Reading the interface of a minibinder for stage III sporulation protein D

The starting design is a 70-residue minibinder that lays its third and fourth helices against a helical face of the target, stage III sporulation protein D from an Acholeplasmataceae bacterium.

Target sequence: MDYDIRLRVLKAAEIFLSDKSTVRGVAKQVDCSKSTVHKDLTERLPLLNQNLFLEVRNLLEYNKSIRHIRGGEATRRKFIRERQEKAE

Starting design: QSELSPEQRRAFAKALGISERDLARMAPKKPSPKEIRRLLKKAMKSLEAMGASQQAADEIVILLIRFLRQ

Folding the sequences together gives this model.
Amino acid sequence: MDYDIRLRVLKAAEIFLSDKSTVRGVAKQVDCSKSTVHKDLTERLPLLNQNLFLEVRNLLEYNKSIRHIRGGEATRRKFIRERQEKAE
Amino acid sequence: QSELSPEQRRAFAKALGISERDLARMAPKKPSPKEIRRLLKKAMKSLEAMGASQQAADEIVILLIRFLRQ
């Protein structure tokens, strides 16, 4: 895998996990399409680092599970912040 | 939180190929996105050349991204 692609994938993963973001949120921040970021996180990242991919997959599945809730993005951000405070 | 641990500073300096003093003197100057990309690519190649596993190199590079992003 090209070094430039590896860096893009790692950057997307770092932002996604550290900010507890969404694919759309990462895409906006790195100036890439949502489909590019989604492919980076779901297809390319497992080839680079399996442990990081498992963490990313868990957050992706969580984001998907709350999609049907009204204000799901705002609810997700609040809920994740509260879990982080408990873990500390 | 805003500062690197001694271990992180040593690891980052080694990966970037500069002294810890030079890393500390990377002042509040914020590198351009292009310069950040160049530094990270150089660090990734250097870590692999020193015998780091791909997983270990990627983990250090992620911490560098976090450091340089903030």

Binder helix 3 covers target Y3, D4, R6 and L7, while helix 4 runs from target R6 past L10 and E14 to D19. Nonpolar side chains meet the two leucines, and salt bridges flank them. All structures and binding effects here come from computer prediction, not measurement. Each candidate is built from, and compared with, the best design so far, called the reference. Substitutions always refer to the binder.

Q: What is the expected affinity change for R37E+K41E+E48G+R69Y?

A: A predicted decrease. In the reference, binder R37 and K41 pair with target D4, E48 with target R6, and R69 with target E14 and D19. The candidate has no reliable pose, but placing acids beside D4 and removing the other charges plausibly undoes this pairing.

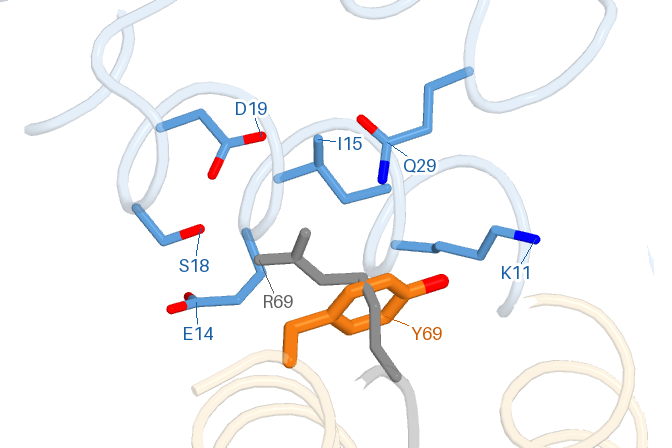
R69Y near target E14, I15 and D19, with the old side chain gray, the new one orange and target residues blue. Here and below, any dashes link polar atoms that lie close in one sampled model; a bond that most other predictions lack is treated as absent in the text.

Q: I only have budget for variants that improve binding. Does A11N+I62V+I65V qualify?

A: It doesn't; predicted binding falls sharply. Binder A11 has no lasting target contact, whereas both helix 4 isoleucines rest against target L10 and E14. Shortening them together may hollow out the interface, though the model cannot place this candidate with confidence.

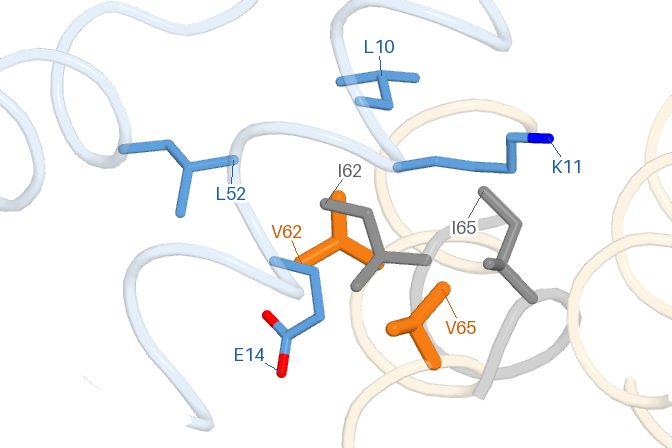
I62V+I65V beside target L10, K11, E14 and L52.

Q: How does K41N+M44D+Q55R+R69A fare against the reference?

A: It is predicted to fare far worse, with no dependable pose. Binder M44 lies against target Y3, R6 and L7, a partly greasy site where aspartate is probably costly to bury. The candidate also gives up the charges that binder K41 and R69 use for salt bridges.

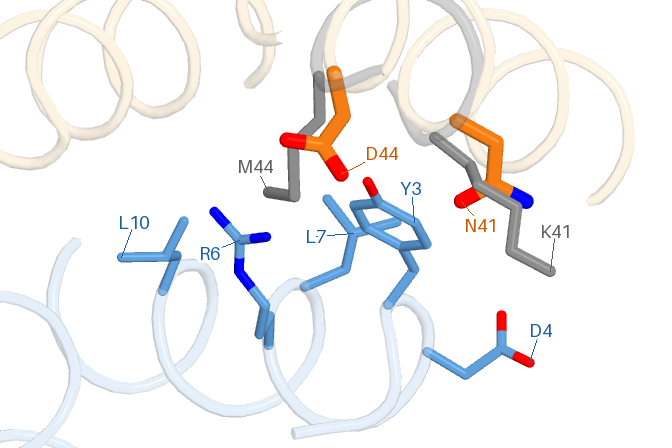
M44D+K41N, laid onto the reference's pose, near target Y3, D4, R6 and L7.

Q: What's the binding outcome of L40A+K41Y+E48W+E59D?

A: A large predicted reduction. Alanine offers less surface than binder L40 to cover target L7, and the aromatic rings cannot replace the salt bridges to target D4 and R6. With the pose uncertain, these remain possible causes.

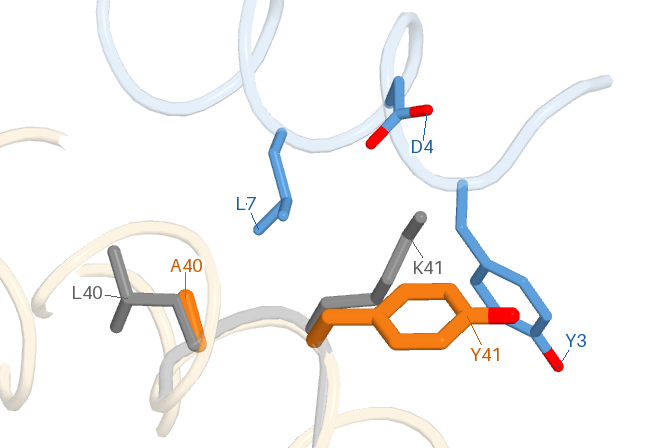
K41Y+L40A, laid onto the reference's pose, near target Y3, D4 and L7.

Q: What affinity change is expected for K45F+Q54F+Q55K?

A: A large predicted decrease. Binder K45 leans on target Y3 and Q54 on target R6, while Q55 only grazes the target. Rigid rings may fit poorly where flexible polar chains sit, but no trustworthy pose emerges to confirm it.

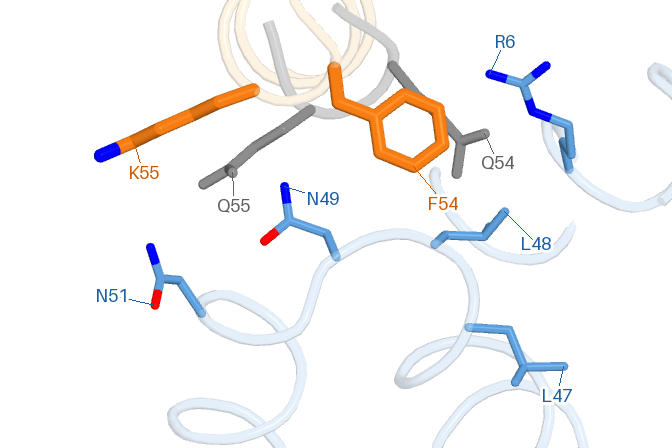
Q54F+Q55K, laid onto the reference's pose, near target R6, L48 and N49.

Q: Does I62M+R66A+R69K earn a place in a budget reserved for improvements?

A: It doesn't; predicted binding goes down. Binder R66 pairs with target E14 and hydrogen-bonds to target S18, which an alanine side chain cannot do. Lysine keeps the charge at binder position 69 but may span target E14 and D19 less well. The pose is again unresolved.

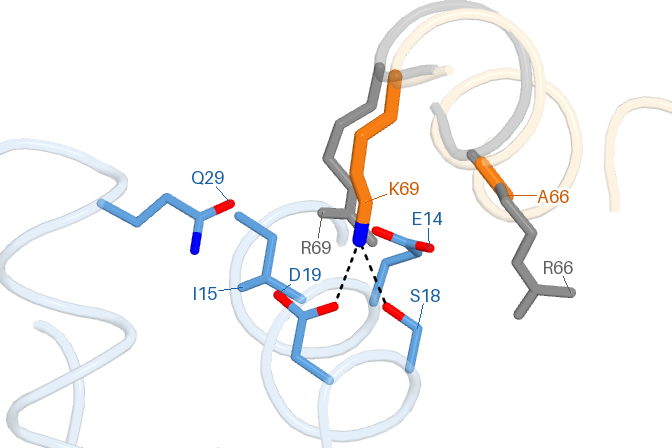
R69K+R66A near target E14, S18 and D19.

Q: How does E48L+D58I+I62M+R69E compare with the reference?

A: Far worse, by prediction, and without a credible pose. Both binder acids that pair with target R6 become nonpolar, and binder position 69 turns negative beside target E14 and D19. Lost pairing and charge repulsion are likely contributors.

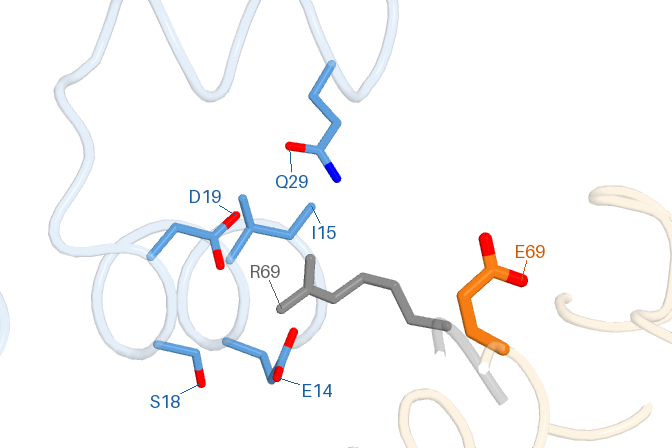
R69E, laid onto the reference's pose, near target E14, I15 and D19.

Q: What's the binding outcome of D58N?

A: A predicted improvement, and D58N enters the reference. This helix 4 residue trades its salt bridge with target R6 for a hydrogen bond and still rests on target L10. A neutral amide may be easier to bury beside leucine, especially as binder E48 already supplies a counter-charge for R6.

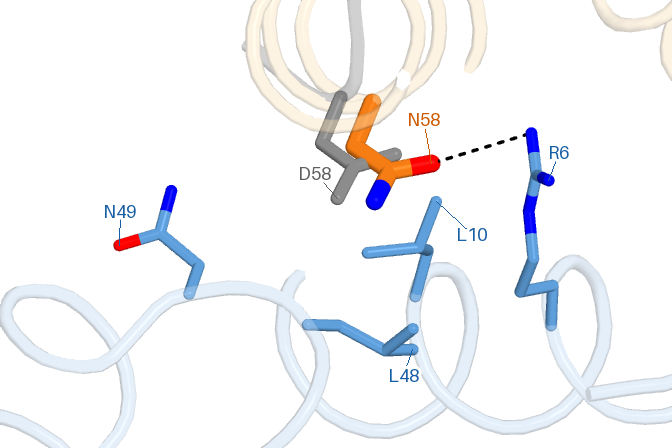
D58N beside target R6, L10 and L48.

Q: What is the expected affinity change for I65V?

A: A large predicted decrease. Binder I65 reaches target L10, K11 and E14, whereas valine, one carbon shorter, keeps only the latter two. Because this substitution stands alone, it suggests that reaching L10 from here matters.

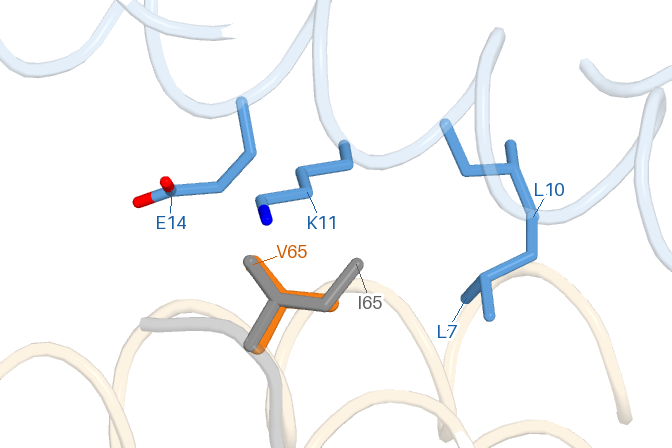
I65V beside target L10, K11 and E14.

Q: If I can only fund improvements, does I18L+K42N+N58D+V61A qualify?

A: It doesn't; predicted binding drops steeply. Binder positions 18 and 42 make no steady target contact. N58D restores the salt bridge to target R6 but undoes the earlier favorable change, and V61A leaves only a glancing touch on target L10. Both may contribute.

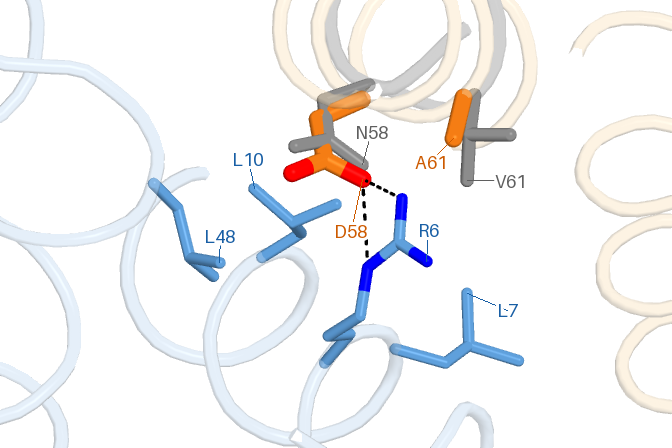
N58D+V61A near target R6, L7 and L10.

Q: How does A15Y+M44L+I62V fare against the reference?

A: It is predicted to fare better, and all three substitutions are carried forward. Binder Y15, in helix 1, has no lasting target contact. Binder L44 covers target Y3, R6 and L7 as methionine does, while V62 keeps target L10 and E14 but loses target L52. These contacts don't explain the gain, though they show that position 62 can tolerate valine.

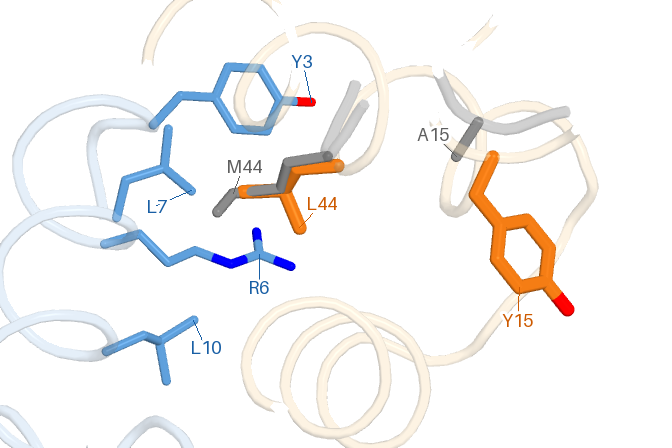
M44L+A15Y, shown with target Y3, R6, L7 and L10.

Q: What's the binding outcome of R37D+K41R+I65V?

A: No meaningful predicted shift, so the reference stays. Binder R37, which by now only brushes target L7, becomes an aspartate paired with target K11. Binder R41 keeps the bridge to target D4 but leaves target Y3 and L7, and V65 again misses target L10. Binder V61 picks up target L7, and R69 swaps target E14 for S18 and Q29. The new contacts may offset the losses.

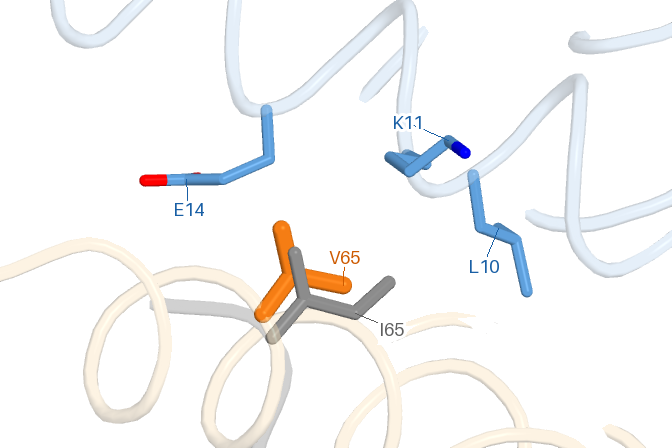
I65V near target L10, K11 and E14.

Q: What affinity change is expected for Q1N+S2P+R37D+Q54S?

A: A predicted increase, and all four join the reference. The first two sit in the binder's terminal loop, without steady target contact. Binder D37 again pairs with target K11, and S54 makes a backbone hydrogen bond to target R6 in place of glutamine's packing. Either contact could help, but neither is tested alone.

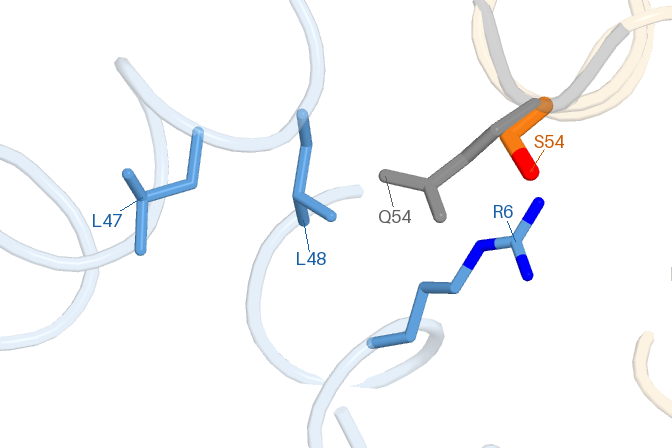
Q54S beside target R6, L47 and L48.

Q: With budget only for better binders, does R9I+K41R+I65V qualify?

A: It doesn't; predicted binding goes down. Binder position 9 has no lasting target contact, and R41 keeps target D4 while trading target Y3 for L7. Binder V65 misses target L10, and R69 loses target E14. These losses seem to outweigh added packing by binder E48, V61 and V62.

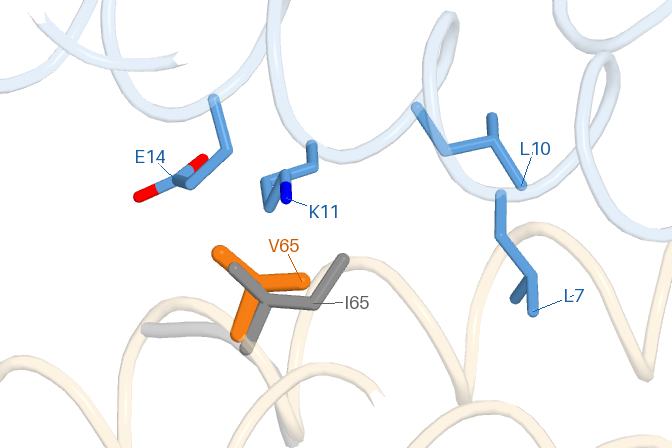
I65V with target L7, L10, K11 and E14.

Q: Briefly, how does Q55A compare with the reference?

A: It is predicted to fare about equally and is not kept. Glutamine and alanine both just graze target L48, so this helix 4 position appears peripheral.

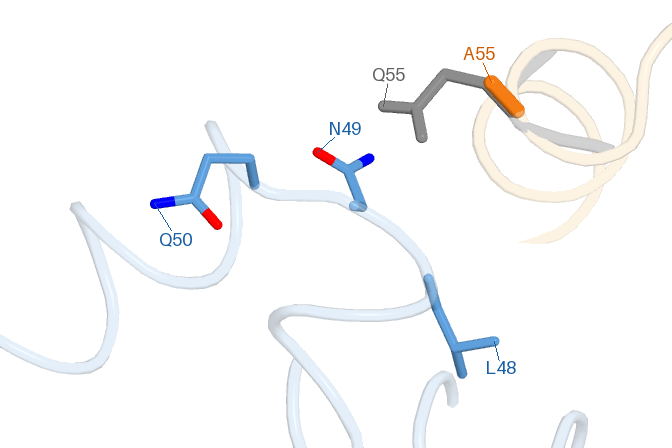
Q55A near target L48, N49 and Q50.

Q: What's the binding outcome of L40F+E48D+V62M+I65N?

A: A large predicted reduction, with no reliable pose. Asparagine puts a polar group where binder I65 meets target L10, and aspartate may fall short of target Y3 and R6, which binder E48 reaches. The larger side chains at binder positions 40 and 62 could also crowd the fit.

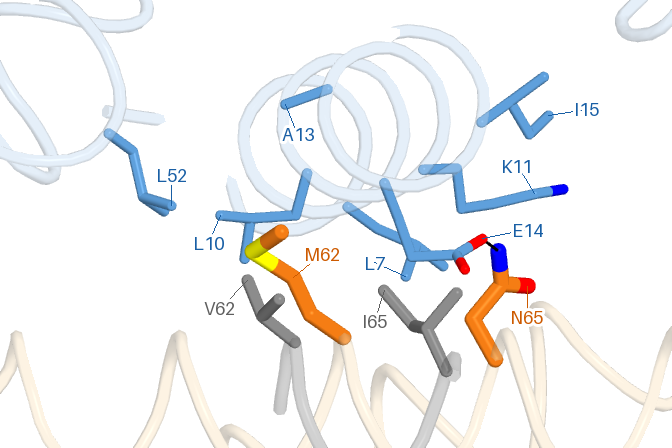
I65N+V62M near target L10, K11, E14 and L52.

Q: What is the expected affinity change for D37P+N58D+V62R+R66K?

A: A large predicted decrease. Binder P37 loses the bridge to target K11, and D58 regains one to target R6 but drops asparagine's hydrogen bond to the backbone of target L48. Binder R62 pairs with target E14, while K66 and R69 no longer do. Binder positions 61 and 62 both lose target L10, and the new salt bridges apparently cannot compensate.

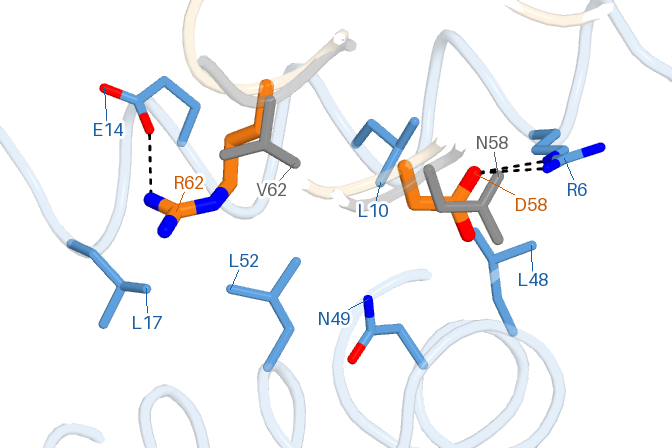
N58D+V62R near target R6, L10, E14 and L48.

The best design overall is Q1N+S2P+A15Y+R37D+M44L+Q54S+D58N+I62V relative to the start. It has a confidently modelled interface and is predicted to bind far better than the starting design.

Final design: NPELSPEQRRAFAKYLGISERDLARMAPKKPSPKEIDRLLKKALKSLEAMGASSQAANEIVVLLIRFLRQ

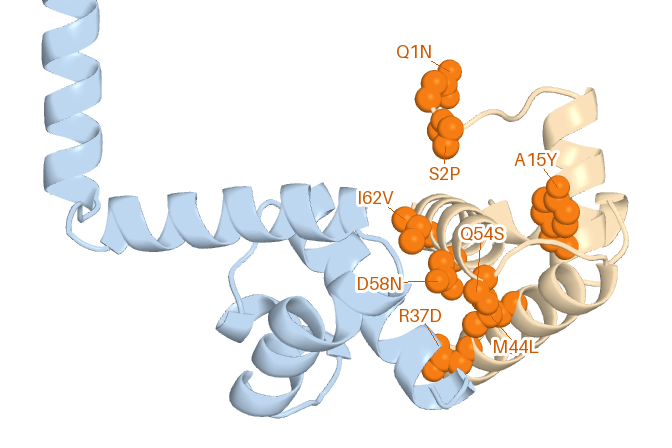
The whole final complex, with the target pale blue, the binder pale orange and side chains that differ from the start as orange spheres.

The predictions favor a nonpolar center: binder L40 on target L7, L44 on target Y3 and R6, and V61, V62 and I65 around target L10. Isoleucine at binder position 65 and neutral asparagine at 58 have the clearest support, since each is compared with an alternative on its own.

Around that center, they favor matched charges: binder D37 for target K11, K41 for target D4, E48 for target R6, and R66 and R69 for the acidic patch of target E14 and D19. Small S54 is compatible with target R6, and binder position 55 tolerates alanine. These preferences mostly rest on grouped substitutions and are less certain. The predictions argue against shortening binder positions 61 or 65, putting charge into the nonpolar center, adding bulky rings along its rim, or removing the positive charges that face the target's acids.